Biochemist: Which surface of the target, a WD40 repeat protein from Cyclobacteriaceae, does this minibinder cover?

The target sequence is: MNKPCTFYIHLFVVLMFWSCASDRSSQESVSDIQNGEILEEQILAENGLQQIKQWSDYWKEKSPTFNPAAFTLERKETFEELEWPEENPIVSGNPFYPYLIPNPEGKGVVDIYSYKVFVPAEGKPGFQPDSEVIFFKENGMRERLLFIGPSGGFEEAVWVSPDKLLVAGYFEEEEGVSPKLWLVDIQSKQYSIFKHPVITTNLDKQGYLIRKLSNIDF

The starting binder is: SIEEEFKEVRRKIYEYFKRSANARKEFQRIAFEEGDYEKAMRKYNEIDKEYKKLKKEYLEIEERAQ

A model of the two together, with the target as the first chain:
């Protein structure tokens, strides 16, 4: 007598699970929000690479498998929060003046070359072991945004937003040299490091700087 | 505490940068005035070892803070 009711109860339960599964497919999660933030940084890095195509073209020339779209987030780090008073010494007549990278909202100017390249009063210019990304702020403070030892280098930079600077360069491992990107956020004092699958042994680590700094007689 | 460890490592890095300014001037003198780049690099690599050690210490503290 109760078989028909039991059969309908089992059928009704199956239909309810279908409805629940459909609702879950549209839900947004904390993981989806974090993935959206990673995608935004990836888009900013790609937009910055389009503004510095000479850097990508140089890397394509040295490594034909180089693809600007192949950068992926490796990790995030905080700054070494280091600043002190120093007025920007790179003024008109200084060999690095043409290569300053002004902030689009006037917060200061970036220099990525003067720490690496030594230009003596007499004699040929040369290369120093370390690299620094310097932010000369409008308030008279000098801040170190990035620093890397002899295994790495900074080659090009561009502001991708008022608070975010894209820096392009390389890092050398045992197997060879890989291109790297740093997306620096001057508000949060963090940077995102992007890796690339290219590894080459056919790169002169000074080659891009010599080409970029055409006003300096190496 | 983690915050105290960060403060101490940042202090060590700040003191390193003071010493590194002198090491950088010495590199310039040996490499570009004396013209002995190999000697300049050998002496500078000693300072670079100190920086690598401090950077490693900083990153280890960051890892524990996650």

Structural biologist: Its two helices lie across loops and neighbouring strands that offer aromatic, proline and acidic side chains. All structures and outcomes here are computed, so the rankings reflect predicted interfaces and no measured affinity.

Biochemist: The first variant mutates the binder with F17Q and F32D. F17 rests on target L82, and F32 on target F118, G126 and Q128. What happens?

Structural biologist: It ranks far lower than the start, with no reliable placement on the target. Polar groups probably substitute poorly for these rings, though their separate effects are unknown.

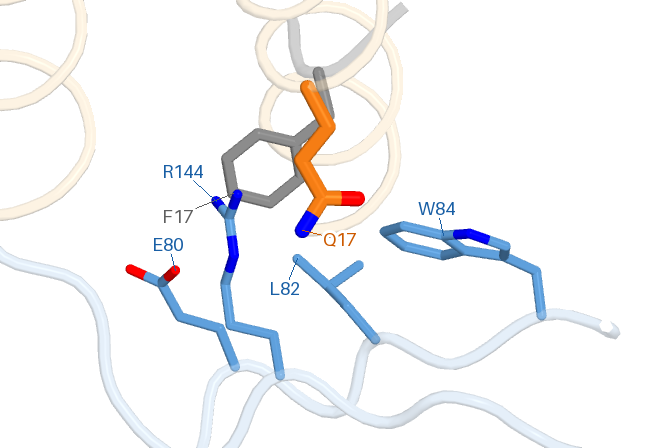
F17Q is overlaid on the earlier pose, with the old side chain gray, the new one orange, and target E80, L82, W84 and R144 blue. The close-ups each come from a single predicted structure, whose polar contacts are dashed; the text counts only contacts that most of the models share.

Biochemist: What about R24E? Binder R24 lies against target Y115 and hydrogen-bonds to its backbone and to target Q128.

Structural biologist: This is predicted to bind far worse. Its pose is uncertain, but glutamate is shorter, oppositely charged and unable to donate arginine's hydrogen bonds, which could explain the drop.

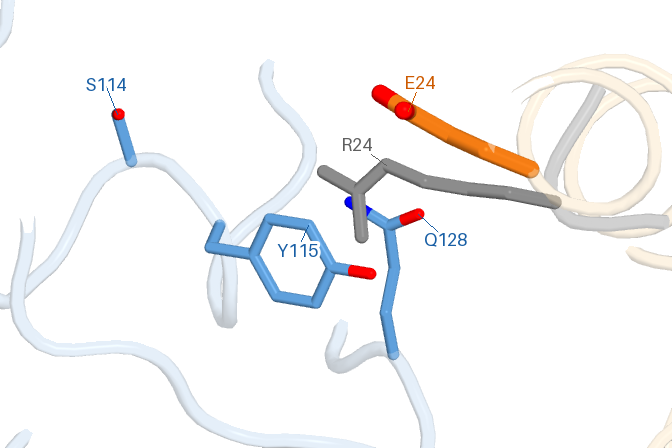
R24E is overlaid on the earlier pose beside target S114, Y115 and Q128.

Biochemist: And F32S alone, at the ring that covers target F118, G126 and Q128?

Structural biologist: It ranks worse. The new contacts are unresolved, but serine is presumably too small and polar to cover that patch.

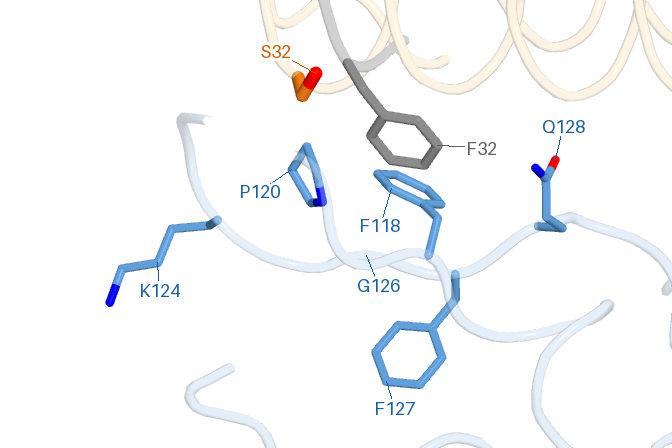
F32S is shown with target F118, G126, Q128 and their neighbours.

Biochemist: Next come Y44E and L59K. Binder Y44 sits against target P129 and D130, hydrogen-bonding to the latter, while binder L59 touches target E77.

Structural biologist: The pair is far inferior by the score and lacks a dependable pose. Losing the ring and bringing an acid toward target D130 may both hurt, but L59K could contribute.

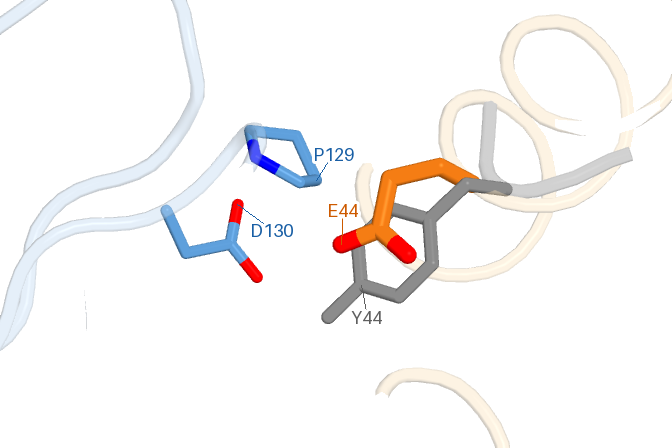
Y44E is superimposed on the earlier pose near target P129 and D130.

Biochemist: How about F32I with D48I? Binder F32 covers the target's F118 patch, and binder D48 touches target P150, close to the like charge of target D130.

Structural biologist: That ranks far worse, and its placement is unclear. Any relief of charge repulsion seems outweighed, perhaps because branched isoleucine fits poorly at one or both sites.

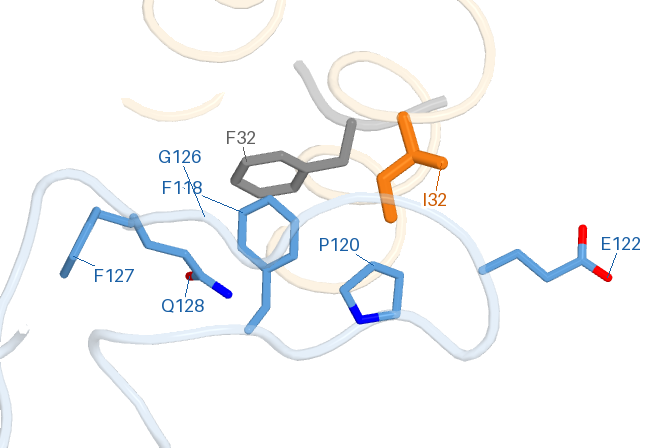
F32I appears among target residues including F118, G126 and Q128.

Biochemist: Binder K55 forms a salt bridge with E77 on a target strand. What does K55S do?

Structural biologist: Predicted binding is worse. There is no trustworthy geometry, but short, neutral serine cannot make that salt bridge, a likely cause.

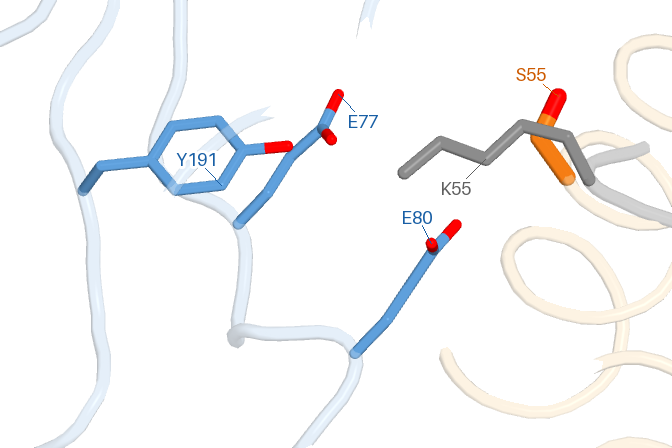
K55S is laid onto the earlier pose with target E77, E80 and Y191.

Biochemist: Suppose that bridging lysine changes through K55Y, alongside Q28E. Binder Q28 leans on target F118 and hydrogen-bonds to target Q128.

Structural biologist: The variant ranks lower, with its contacts undetermined. Both mutations make the binder more negative, which may suit this partly acidic surface poorly.

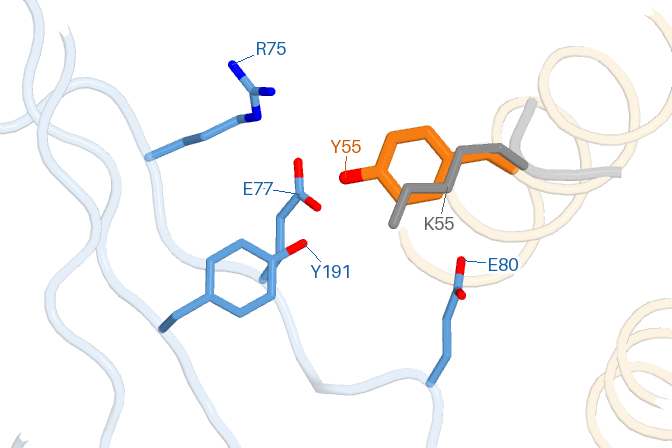
K55Y is overlaid on the earlier pose near target R75, E77, E80 and Y191.

Biochemist: What of R24V with E62D? Binder R24 engages target Y115 and Q128, and binder E62 hydrogen-bonds to target T78.

Structural biologist: It is inferior by the score. No firm pose emerges, but valine cannot reproduce arginine's hydrogen bonds, and aspartate may fall short of target T78.

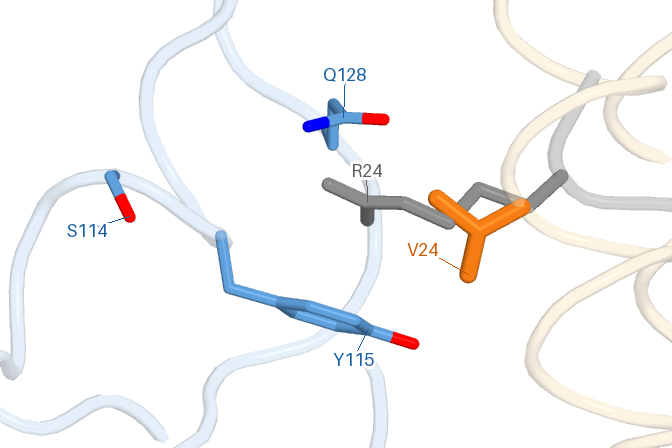
R24V is shown beside target S114, Y115 and Q128.

Biochemist: And K55N, putting an amide where lysine pairs with target E77?

Structural biologist: It ranks worse, without a clear arrangement. As with serine, polarity apparently cannot replace lysine's charge and reach.

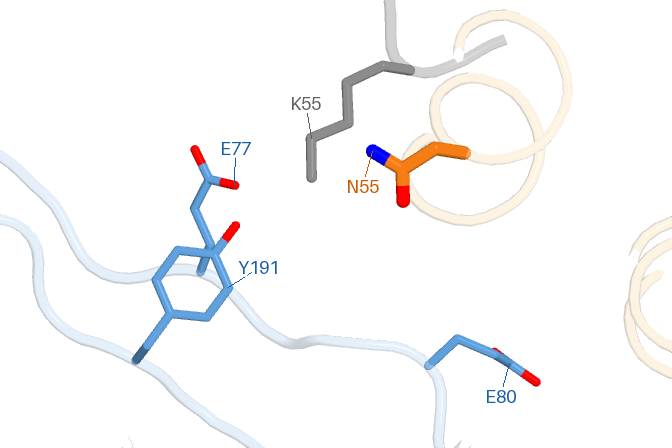
K55N appears with target E77, E80 and Y191.

Biochemist: R24Y changes the partner of target Y115 and Q128, and comes with Y37F. Binder Y37 hydrogen-bonds to the backbone of target F127. How do they fare?

Structural biologist: Together they are predicted to bind far worse, so the start remains the current lead. The pose is unreliable. Phenylalanine lacks the bonding hydroxyl and tyrosine is shaped unlike arginine, so either could be responsible.

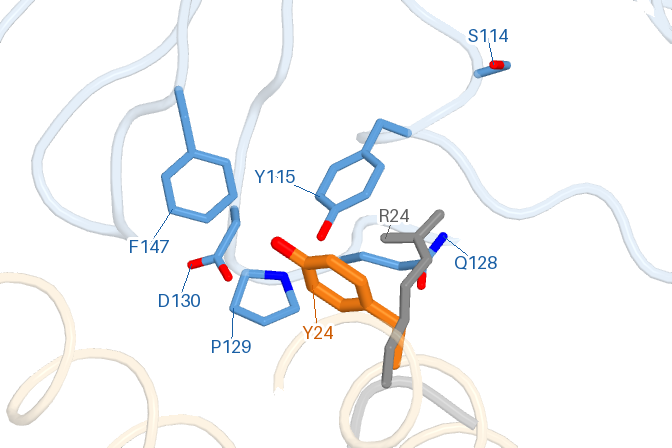
R24Y is superimposed on the earlier pose among target residues including Y115, Q128 and D130.

Biochemist: Now take R10Q with L59I. Binder R10 has no consistent target contact, and L59 rests against target E77.

Structural biologist: This ranks higher and becomes the current lead. Q10 has no steady partner either, while I59 touches target R75 and E77. The binder shifts, its Q28 settling against target Q128 and its K55 hydrogen-bonding to target Y191. Isoleucine may seat the second helix better on the strands, although neither mutation is tested alone.

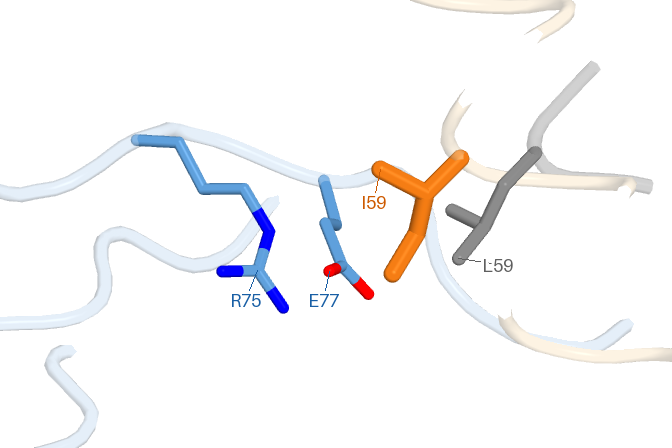
L59I is shown with target R75 and E77.

Biochemist: In that lead, binder Y14 touches target L82, and binder F27 touches target P129. What follows from Y14H and F27I?

Structural biologist: The variant ranks far lower and cannot be placed with confidence. Smaller side chains may lose packing at either site.

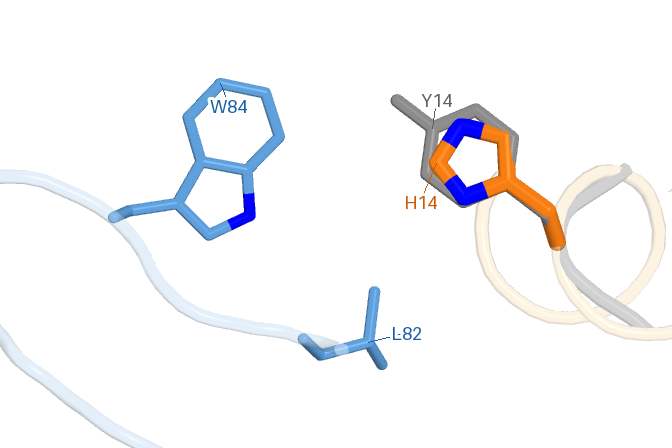
Y14H is laid onto the earlier pose beside target L82 and W84.

Biochemist: What about Y16W? That binder tyrosine makes no lasting contact with the target.

Structural biologist: It is predicted to bind better and is carried forward. W16 lies against target F147, although binder Q28 loses its packing against target Q128. The larger ring probably reaches nonpolar surface that tyrosine misses.

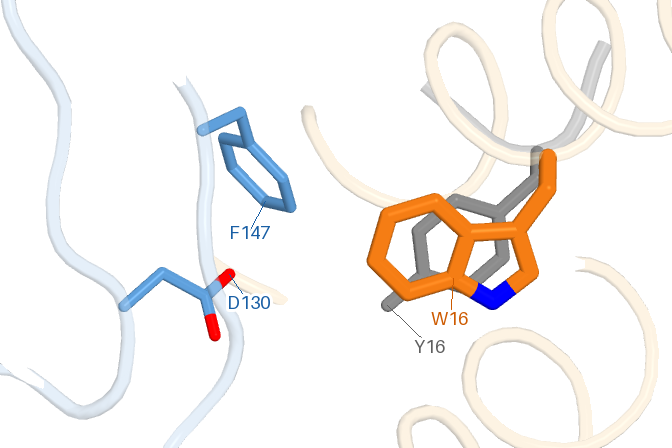
Y16W appears beside target D130 and F147.

Biochemist: Then R24W with F27L, where the arginine engages target Y115 and Q128 and the phenylalanine meets target P129?

Structural biologist: By the score, it is far inferior to the current lead. Its contacts are uncertain. Tryptophan may not fit arginine's site, and leucine offers the proline no flat face.

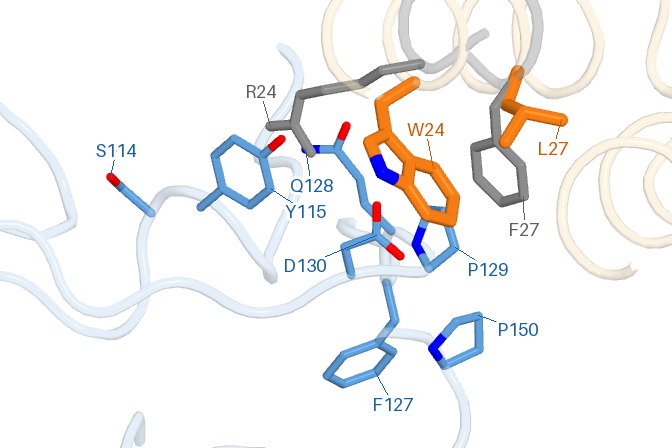
R24W and F27L are overlaid on the earlier pose near target residues including Y115, Q128 and P129.

Biochemist: And F27H by itself, at that same contact with target P129?

Structural biologist: It ranks far worse, with no convincing pose. This single mutation suggests that the proline favors a nonpolar ring over smaller, more polar histidine.

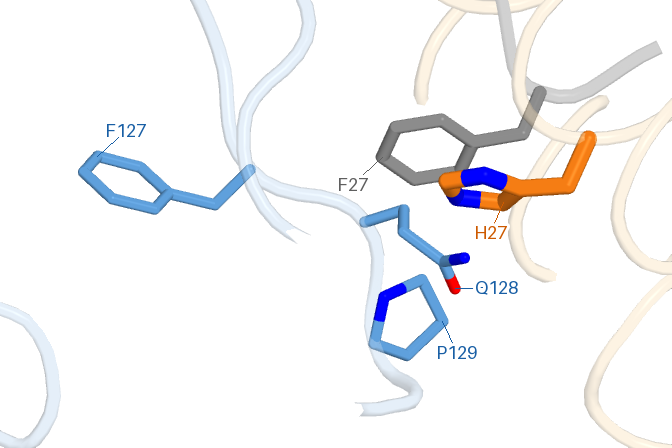
F27H is superimposed on the earlier pose with target F127, Q128 and P129.

Biochemist: What do Q10R and Y14R do? Binder Q10 only grazes target E80, while Y14 sits against target L82.

Structural biologist: The variant ranks better, and both are kept. The restored R10 just brushes target T78 and E80, while R14 exchanges the leucine contact for a salt bridge with target E80. That pairing is the likelier cause, but the mutations are not separated.

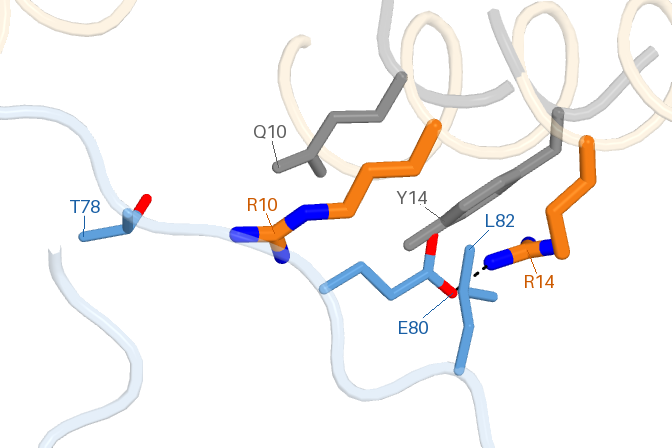
Q10R and Y14R are shown with target T78, E80 and L82.

Biochemist: Which design ranks highest overall?

Structural biologist: That one, which differs from the start by Y14R, Y16W and L59I. It ranks far higher than the start, and its interface is confidently predicted.

Its sequence is: SIEEEFKEVRRKIREWFKRSANARKEFQRIAFEEGDYEKAMRKYNEIDKEYKKLKKEYIEIEERAQ

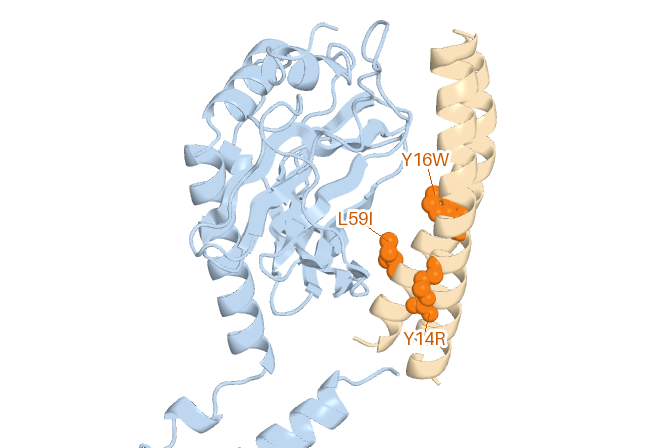
The whole final complex shows the target in pale blue and the binder in pale orange, with Y14R, Y16W and L59I as orange spheres.

Biochemist: So what does this target want from a binder?

Structural biologist: Over the loops, the predictions favor arginine at binder position 24, donating hydrogen bonds to target Y115 and Q128, and phenylalanines at 27 and 32, against target P129 and F118 respectively. Single mutations also support a large aromatic at 16 for target F147 and a long, positive side chain at 55 for target E77.

Evidence from paired mutations is less direct. It favors binder R14 beside target E80, F17 on target L82, and I59 against target E77, plus tyrosines at 37 and 44 to hydrogen-bond with the target's F127 backbone and D130. The predictions disfavor swapping the binder's interface phenylalanines for smaller or polar residues, neutralizing its K55, or replacing its R24, particularly with an acid.